The binder covered a largely hydrophobic stretch of archaeal translation initiation factor 6, where loops and helices presented aromatic and aliphatic side chains among scattered polar groups. It was an 82-residue minibinder that met this surface through its second and third helices and the loop between them. All structures and outcomes here are computed predictions rather than measurements, and only experiments could confirm them.

Target sequence: MVHVDKINFKGDPNIGLYALATDSFVLIGEELNKKQTELLKEVFQVPIITSKIYGTPFAGIFCSANKEVLLVPDLIFDSEFKSLKKQLKDIVKVKKFKTVHTALGNTILVNDTHAIVSSDFSTEEMRKIEKIMDVKIKKIEIAESNVPGAYGILTNKGAIFGSITSDPSVEELEKYLKIEVGIGTISTGSSIISSGVIANSNGFLVSDNSSGFEIGRVDESLGFIGK

Starting binder: MRRRRRREKLLKIIKKKVREILEEIVDKYSDDPELIRDLRLLVDELSEVLAFYAGSLSEDTVEELIEHQREVVEEYAKRRRR

Predicted starting complex, target first:
Amino acid sequence: MVHVDKINFKGDPNIGLYALATDSFVLIGEELNKKQTELLKEVFQVPIITSKIYGTPFAGIFCSANKEVLLVPDLIFDSEFKSLKKQLKDIVKVKKFKTVHTALGNTILVNDTHAIVSSDFSTEEMRKIEKIMDVKIKKIEIAESNVPGAYGILTNKGAIFGSITSDPSVEELEKYLKIEVGIGTISTGSSIISSGVIANSNGFLVSDNSSGFEIGRVDESLGFIGK
Amino acid sequence: MRRRRRREKLLKIIKKKVREILEEIVDKYSDDPELIRDLRLLVDELSEVLAFYAGSLSEDTVEELIEHQREVVEEYAKRRRR
């Protein structure tokens, strides 16, 4: 059984822009060949759902999800929304979220119990996310940025954040999440971890220009290597 | 160094192309200020995504996605006005 492998999508190593994975499903915005489909099934061990979002392949940027819901931008095309609801009928609810912060994958870092959200969200928006996704929710600055979903990976098993994340932020994250969190890079030195990683509790895919050291840090941080 | 210089070049390309797209939107949809507002928000969001990832993406990928932005704007406008 393979829990980790390297991949690209049409030569693009920034695989996380095109996909998101949960312990309930994987959503991908690019077409997969047969080999890639078999790999995703083996690694993630959950259903694979395909859809464009805003007519783009950027499902990982524009969507956020956990066991309760796939959250999509309010202005999603009607055909995309209808298709997603059909494909996910027995898996998760699909809900539109009305916000000016439409890059939901960049602004909402979430698993089945906790969310870390952008400081740009209003208190009202924060409470809606908390209720819809049924999670504890908090604003924590990651990498001195307002895009926690770009600088972090959070699964039900572990977490890793970009290497430019401050020590105070790491301490706050560990206290809030009640786990040790990893710090690393991907794609040969990038702190934008989510651009090069697609992960759930069963495994992860990593950009094919990542080093063995980078892959090992993700592997350890997400709890696959014993520690 | 090389990553920083590449990012700066790509940011200039993104800014120039975004300005061109916004001017096209205003010209094409001048009679519909609500649509212009929505299209500007969409362009701004997509442009922020591109700018954020500029150091990670190839120049060809950035240019391809910028050109695709026009198609997304047109498709969005068609669906909103239907």
């Amino acid at each position: 059984m393979v829990h980790v492998d390297k991949i690209n999508f049409k030569g693009d190593p920034n695989i996380g822009l095109y996909a998101l994975a949960t312990d309930s499903f994987v959503l991908i915005g690019e077409e997969l060949n047969k080999k890639q489909t078999e790999l995703l099934k083996e690694v993630f061990q959950v259903p694979i759902i395909t859809s464009k979002i805003y007519g783009t392949p950027f499902a990982g940027i524009f969507c956020s999800a956990n066991k309760e819901v796939l959250l999509v931008p309010d202005l999603i095309f009607d055909s995309e929304f209808k298709s997603l609801k059909k494909q996910l009928k027995d898996i998760v609810k699909v809900k539109k979220f009305k916000t000016v912060h439409t890059a939901l994958g960049n602004t909402i870092l979430v698993n089945d119990t906790h969310a870390i959200v952008s400081s740009d969200f209003s208190t009202e928006e924060m409470r809606k996310i908390e209720k819809i996704m049924d999670v504890k929710i908090k604003k924590i600055e990651i990498a001195e940025s307002n895009v926690p979903g770009a600088y972090g990976i959070l699964t039900n098993k572990g977490a890793i954040f970009g290497s430019i994340t401050s020590d105070p932020s790491v301490e706050e994250l560990e206290k809030y999440l009640k786990i040790e969190v990893g710090i690393g890079t991907i794609s040969t030195g990038s702190s934008i971890i989510s651009s090069g990683v697609i992960a759930n509790s069963n495994g992860f895919l990593v950009s094919d220009n990542s080093s063995g050291f980078e892959i090992g840090r993700v592997d350890e941080s997400l709890g696959f290597i014993g520690k | 160094m090389r990553r920083r210089r590449r990012r700066e070049k790509l940011l200039k390309i993104i800014k120039k192309k975004v300005r061109e797209i916004l001017e096209e939107i205003v010209d094409k949809y001048s009679d519909d200020p609500e649509l212009i507002r929505d299209l500007r928000l969409l362009v701004d969001e997509l442009s922020e995504v591109l700018a954020f990832y500029a150091g990670s993406l190839s120049e060809d990928t950035v240019e391809e996605l910028i050109e695709h932005q026009r198609e997304v704007v047109e498709e969005y406008a068609k669906r909103r006005r239907r």

Each trial mutated the binder and compared the result with the parent sequence, the best design up to that point.

## Trial 1

Arg3→Thr and Glu45→Ile were made together. Arg3, in the first helix, had no steady target contact, while Glu45, in the second, rested against the target's Thr102. The modelled interface deteriorated, and no reliable binding arrangement emerged. Isoleucine may have suited the polar neighbourhood of Thr102 poorly, but neither mutation was isolated.

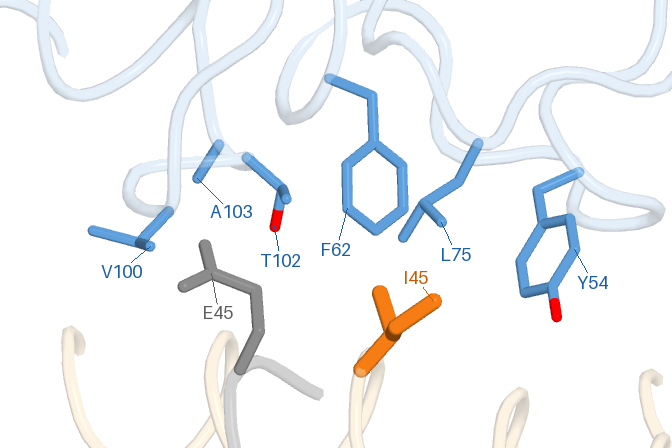
Glu45→Ile near target Val100, Thr102 and Ala103, with the old side chain in gray, the new in orange and target residues in blue. These views use one predicted model apiece and draw its polar contacts as dashes; some don't hold up in repeat predictions, and the text doesn't count them.

## Trial 2

Glu45→Gln removed the charge from the side chain beside the target's Thr102. Predicted binding was essentially unchanged, so the parent sequence stayed. Gln45 lay against target Val100 and His101, and binder Leu41 also reached Val100. The negative charge was apparently dispensable.

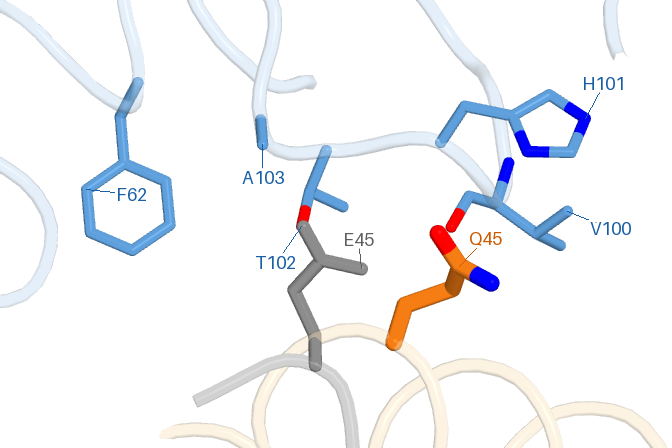
Glu45→Gln beside target Val100, His101 and Thr102.

## Trial 3

Tyr53→Phe was paired with Leu65→Glu. In the second helix, Tyr53 touched the target's Leu17 and Ile61 and hydrogen-bonded to its Asn106; in the third, Leu65 touched target Phe58. The variant was predicted to bind far worse and could not be placed with confidence. Losing the hydroxyl or putting a charge against an aromatic ring could each have been responsible.

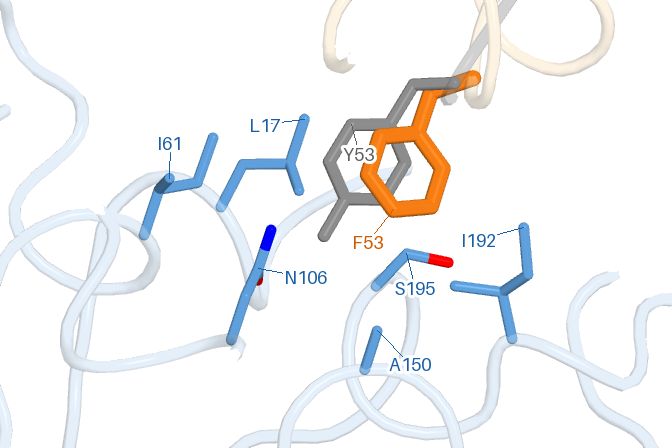
Tyr53→Phe, overlaid on the parent pose, near target Leu17, Ile61 and Asn106.

## Trial 4

Leu65→Trp enlarged the residue that leaned on the target's Phe58. The modelled interface improved, and this became the parent sequence. Trp65 spanned target Phe58, Ile61 and Phe62, suggesting that the broad indole covered hydrophobic surface beyond leucine's reach. Binder Val49 moved from target Ile61 to Ala103, while binder Glu71 and Val72 gained contact with target Phe77.

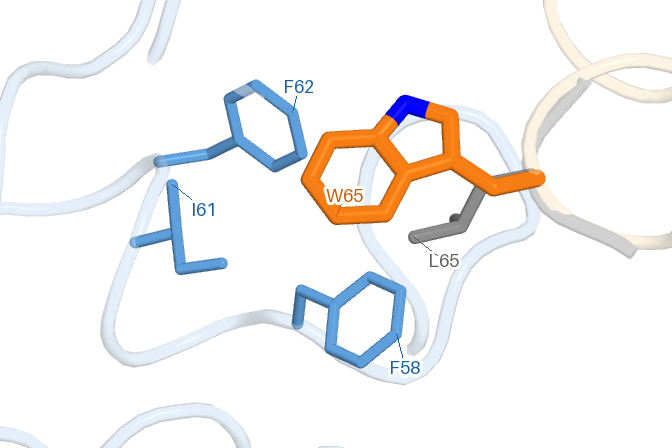
Leu65→Trp with target Phe58, Ile61 and Phe62.

## Trial 5

This trial combined Val49→Trp, Phe52→Trp, Leu57→Glu and His68→Ser. Val49 touched the target's Ala103, and Phe52 sat among its Val147, Ala150, Tyr151 and Ile192. Leu57, in the loop, grazed target Asp12, Leu17 and Phe58, while His68, in the third helix, met target Gly55 and Thr56 and hydrogen-bonded to the Gly55 backbone.

The set was computed to be highly unfavorable, with no dependable pose. Two bulky indoles may have crowded the second helix's binding face, though blame could not be assigned.

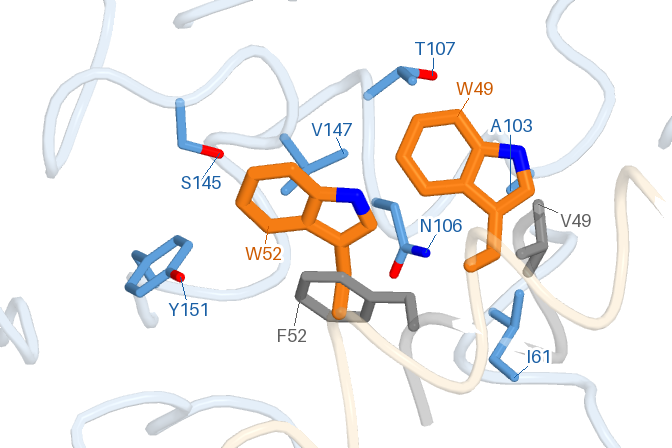
Phe52→Trp and Val49→Trp near target Ala103, Val147 and Tyr151.

## Trial 6

Tyr53→Met, Leu57→Ile, Glu71→Val and Arg79→Thr came together. Tyr53 held its hydrogen bond to the target's Asn106, Leu57 made only glancing contacts, and Glu71 touched target Phe77. Arg79, in the third helix, hydrogen-bonded to the target backbone at Asp74 and Ile76, rested on Leu75 and formed a salt bridge with Asp78, despite the target's positive Lys96 nearby.

Predicted binding fell sharply, and the model found no convincing placement. Removing the polar groups of both Tyr53 and Arg79 was a plausible cause.

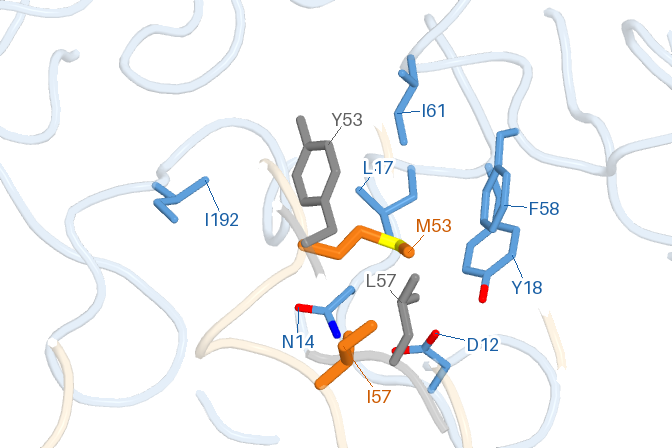
Tyr53→Met and Leu57→Ile near target Leu17, Phe58 and Ile61.

## Trial 7

Tyr53→Asp alone replaced the ring that lay against the target's Leu17, Ile61 and Asn106. The modelled interface deteriorated severely, leaving the binder's position uncertain. A short, charged side chain probably could neither cover the hydrophobic residues nor reproduce the hydrogen bond to Asn106.

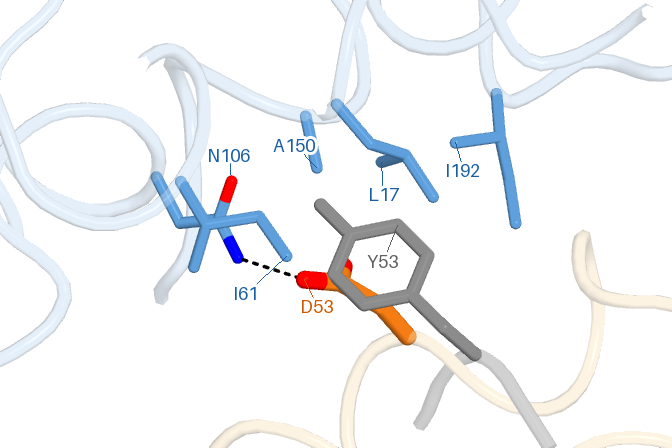
Tyr53→Asp with target Leu17, Ile61 and Asn106.

## Trial 8

Trp65→Ile exchanged the indole spanning the target's Phe58, Ile61 and Phe62 for a branched aliphatic group. This design was predicted to bind worse. Ile65 reached only Phe58, binder Val49 returned to target Ile61, and binder Thr61 and Glu71 lost their contacts with target Phe58 and Phe77, respectively. As with leucine, hydrophobicity without breadth seemed insufficient.

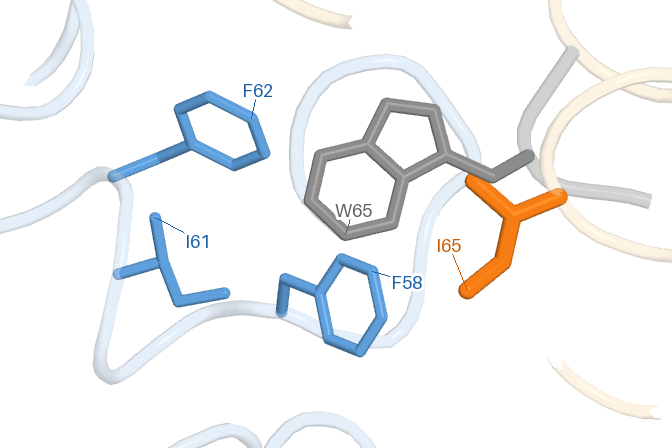
Trp65→Ile with target Phe58, Ile61 and Phe62.

## Trial 9

Phe52→Trp, now by itself, enlarged the ring seated among the target's Val147, Ala150, Tyr151 and Ile192. The mutation was computed to be strongly unfavorable. Trp52 lost Ala150, and in the third helix binder His68 and Val72 lost their packing on target Thr56 and Phe77, respectively. The indole may have been too large to seat fully, disturbing the fit farther away.

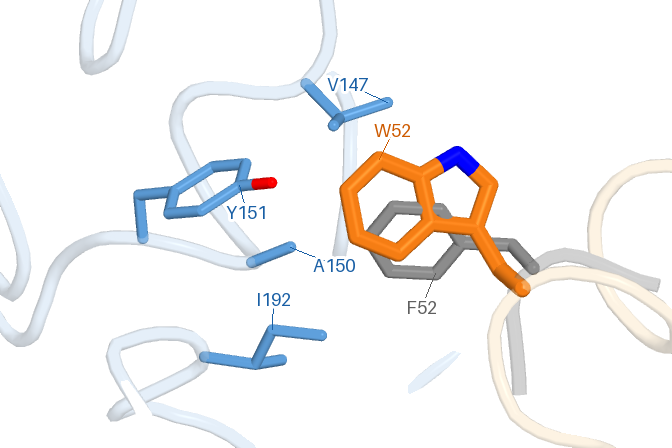
Phe52→Trp among target Val147, Ala150, Tyr151 and Ile192.

## Trial 10

Glu45→Gln returned alongside Ser56→Ile, His68→Ala and Glu71→Arg. In the parent sequence, Glu45 touched the target's Val100, and Ser56, in the loop, made a backbone hydrogen bond to its Asn14. His68 engaged target Gly55 and Thr56, and Glu71 target Phe77.

The variant was predicted to bind better, and all four mutations were carried forward. Gln45 stayed on Val100, while Ile56 kept the backbone bond and added packing against Asn14. Ala68 made little contact, but Arg71 took over hydrogen bonding to the Gly55 backbone. The added loop packing may have helped, although no single mutation could be credited.

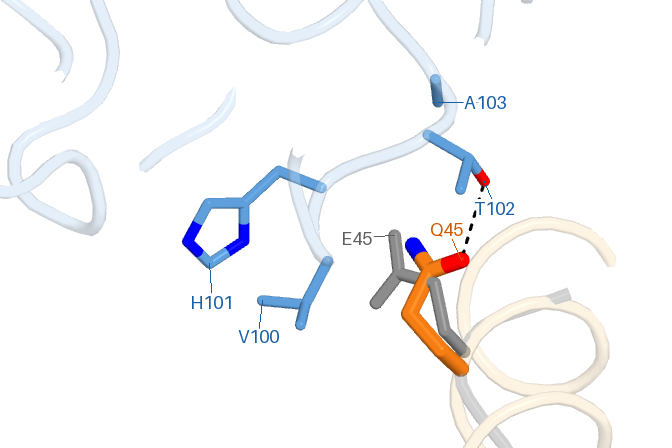
Glu45→Gln near target Val100, His101, Thr102 and Ala103.

## Trial 11

Thr61→Leu and Arg71→Met both altered the third helix, where Thr61 touched the target's Phe58 and Arg71 bonded to its Gly55 backbone. The pair was computed to be favorable and entered the parent sequence. Leu61 stayed on Phe58, joined by binder Leu57, and Met71 settled against target Phe77. Binder Gln45 and Val72 also reached target His101 and Leu75, respectively. Nonpolar cover for the two phenylalanines probably outweighed the lost hydrogen bond.

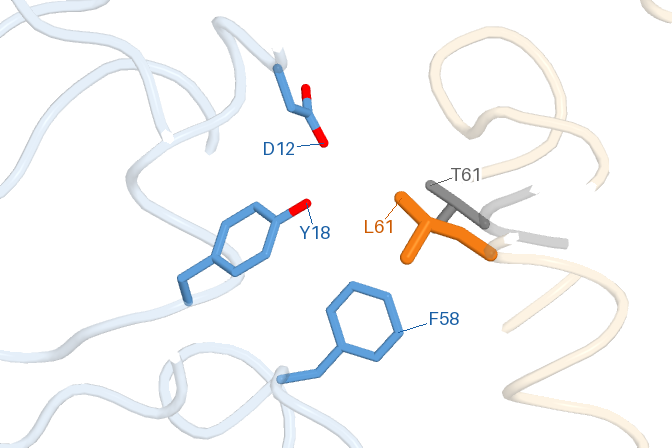
Thr61→Leu near target Asp12, Tyr18 and Phe58.

## Trial 12

Val49→Ala and Leu61→Ser shortened the side chains touching the target's Ala103 and Phe58, respectively. The modelled interface deteriorated. Ala49 scarcely reached Ala103, Ser61 only brushed target Asp12, Tyr18 and Phe58, and binder Leu57 came away from Phe58. Thinner packing at either site could explain the loss.

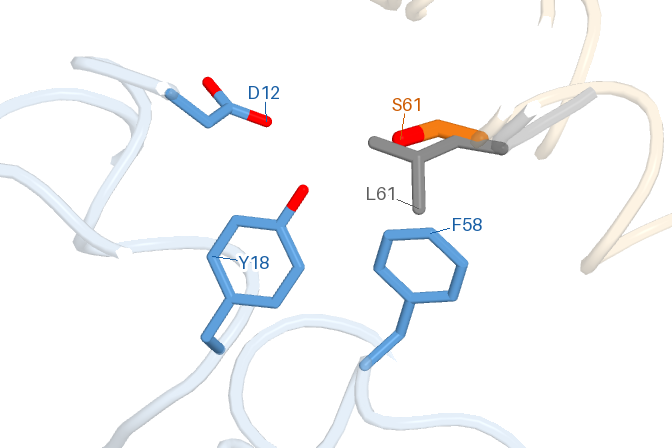
Leu61→Ser near target Asp12, Tyr18 and Phe58.

## Trial 13

Arg79→Phe replaced the side chain that bonded to the target's Asp74 and Ile76 backbone and paired with its Asp78. Binding was predicted to be much worse. Phe79 found no stable partner, the binder shifted, and its Val72 left target Leu75. Arginine's charged, hydrogen-donating tip had probably anchored this end of the helix.

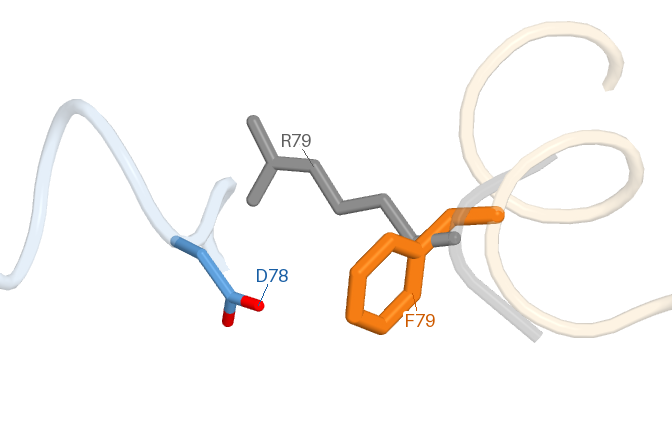
Arg79→Phe near target Asp78, with the earlier binder overlaid on the variant's pose.

## Trial 14

Phe52→Ile put a smaller, branched side chain in place of the ring among the target's Val147, Ala150, Tyr151 and Ile192. A large deterioration of the modelled interface followed. Ile52 retained only Val147, and although binder Tyr53 picked up Ile192, binder Leu57 and Val72 lost target Phe58 and Leu75, respectively. Taken with the tryptophan result, this suggested a site closely matched to phenylalanine.

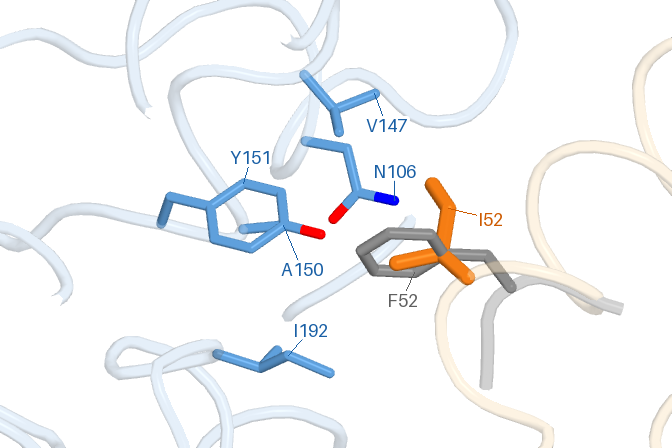
Phe52→Ile among target Val147, Ala150, Tyr151 and Ile192.

## Trial 15

Val49→Asp introduced a charge where valine had rested on the target's Ala103. The design was predicted to bind better and became the parent sequence. Asp49 kept that packing and hydrogen-bonded to target Thr102 and the Ala103 backbone, while binder Gln45 moved from target Val100 to Thr102. The short carboxylate appeared to satisfy donors on this loop that neither valine nor alanine could use.

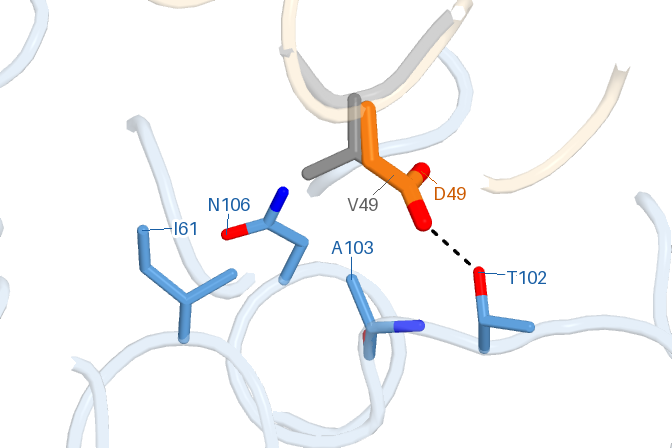
Val49→Asp with target Thr102, Ala103 and Asn106.

## Trial 16

Phe52→Trp was combined with Val72→Ile. Phe52 occupied its site by the target's Ala150 and Ile192, and Val72, in the third helix, touched target Tyr54 and Leu75. The combination was computed to be very unfavorable. Ile72 kept valine's partners, whereas Trp52 lay against target Ser145, Val147 and Tyr151, having lost Ala150 and Ile192. Given its earlier result alone, tryptophan was the likelier cause.

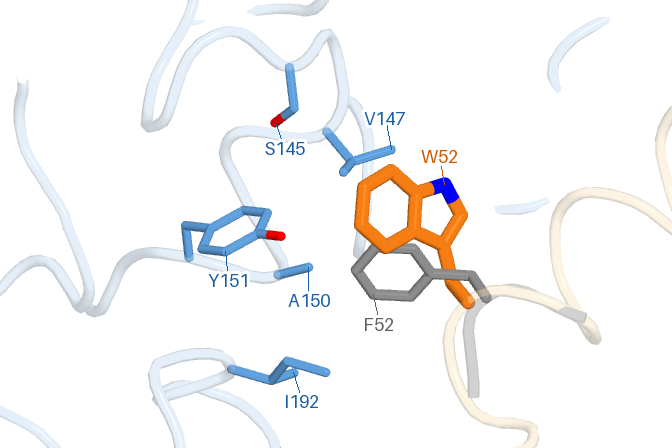
Phe52→Trp among target Ser145, Val147, Ala150, Tyr151 and Ile192.

## Trial 17

Arg79→Tyr offered a hydroxyl-bearing ring in place of the arginine bound to the target's Asp78 and nearby backbone. The variant was predicted to bind worse. Tyr79 made no lasting contact, and binder Val72 traded target Leu75 for Phe77. A neutral hydroxyl apparently could not replace the salt bridge and backbone bonds.

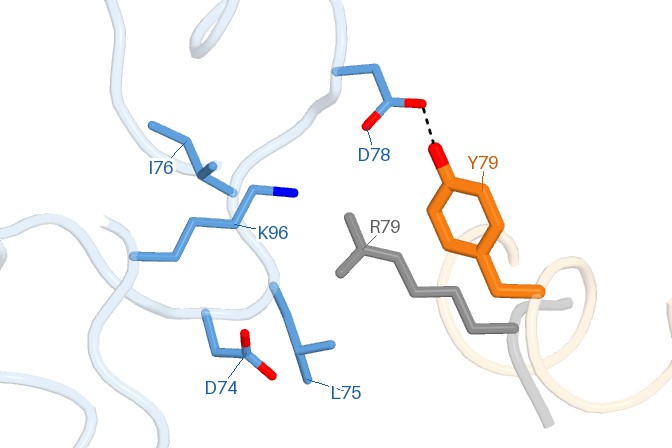
Arg79→Tyr near target Asp74, Leu75, Ile76, Asp78 and Lys96.

## Trial 18

Tyr53→Trp accompanied Arg79→Ile. Tyr53 touched the target's Leu17 and Ile61 and bonded to its Asn106, while Arg79 held the target loop around Asp78. The modelled interface deteriorated greatly. Trp53 preserved tyrosine's contacts, hydrogen bond included, and added target Ala150 and Ile192, but binder Phe52 lost Ile192 and Ile79 had no steady partner. Losing arginine probably contributed, and crowding by tryptophan may have too.

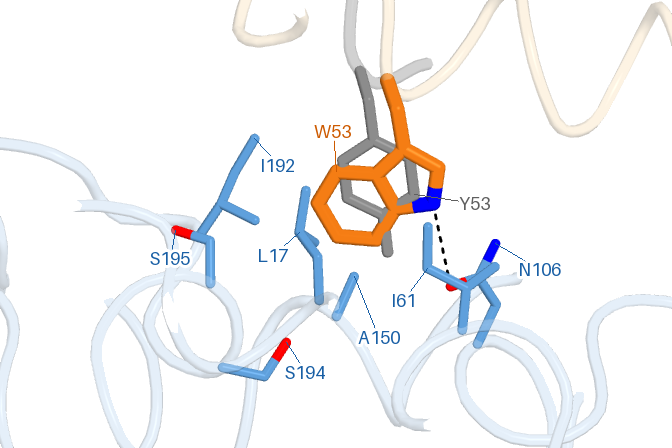
Tyr53→Trp with target Leu17, Ile61, Asn106, Ala150 and Ile192.

## What the predictions favored

The best design came from trial 15. It carried Glu45→Gln, Val49→Asp, Ser56→Ile, Thr61→Leu, Leu65→Trp, His68→Ala and Glu71→Met, and was predicted to bind far better than the starting binder, with a confidently modelled interface.

Final binder: MRRRRRREKLLKIIKKKVREILEEIVDKYSDDPELIRDLRLLVDQLSEDLAFYAGILSEDLVEEWIEAQRMVVEEYAKRRRR

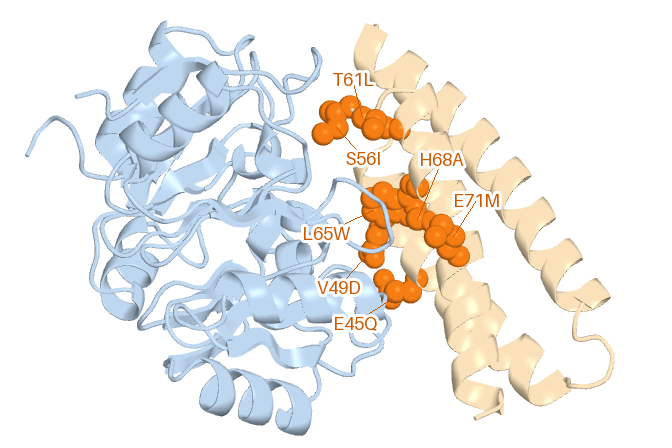
The final complex, with the target in pale blue, the binder in pale orange and side chains that differ from the start as orange spheres.

The predictions favored hydrophobic side chains sized to each patch. Binder position 52 wanted phenylalanine among the target's Val147, Ala150, Tyr151 and Ile192, while position 65 wanted tryptophan across its Phe58, Ile61 and Phe62. Binder Ile56, Leu61 and Met71 supplied packing on target Asn14, Phe58 and Phe77, respectively, though each arrived with other mutations.

Polar groups were favored where the target offered partners: binder Asp49 for target Thr102 and the Ala103 backbone, binder Tyr53 for target Asn106 and its hydrophobic neighbours, and binder Arg79 for target Asp78 and the adjacent backbone. Position 45 accepted glutamate or glutamine. The changes to avoid, by these calculations, were tryptophan or isoleucine at 52, a short charged residue at 53, a smaller aliphatic residue at 65, and an uncharged ring in place of Arg79.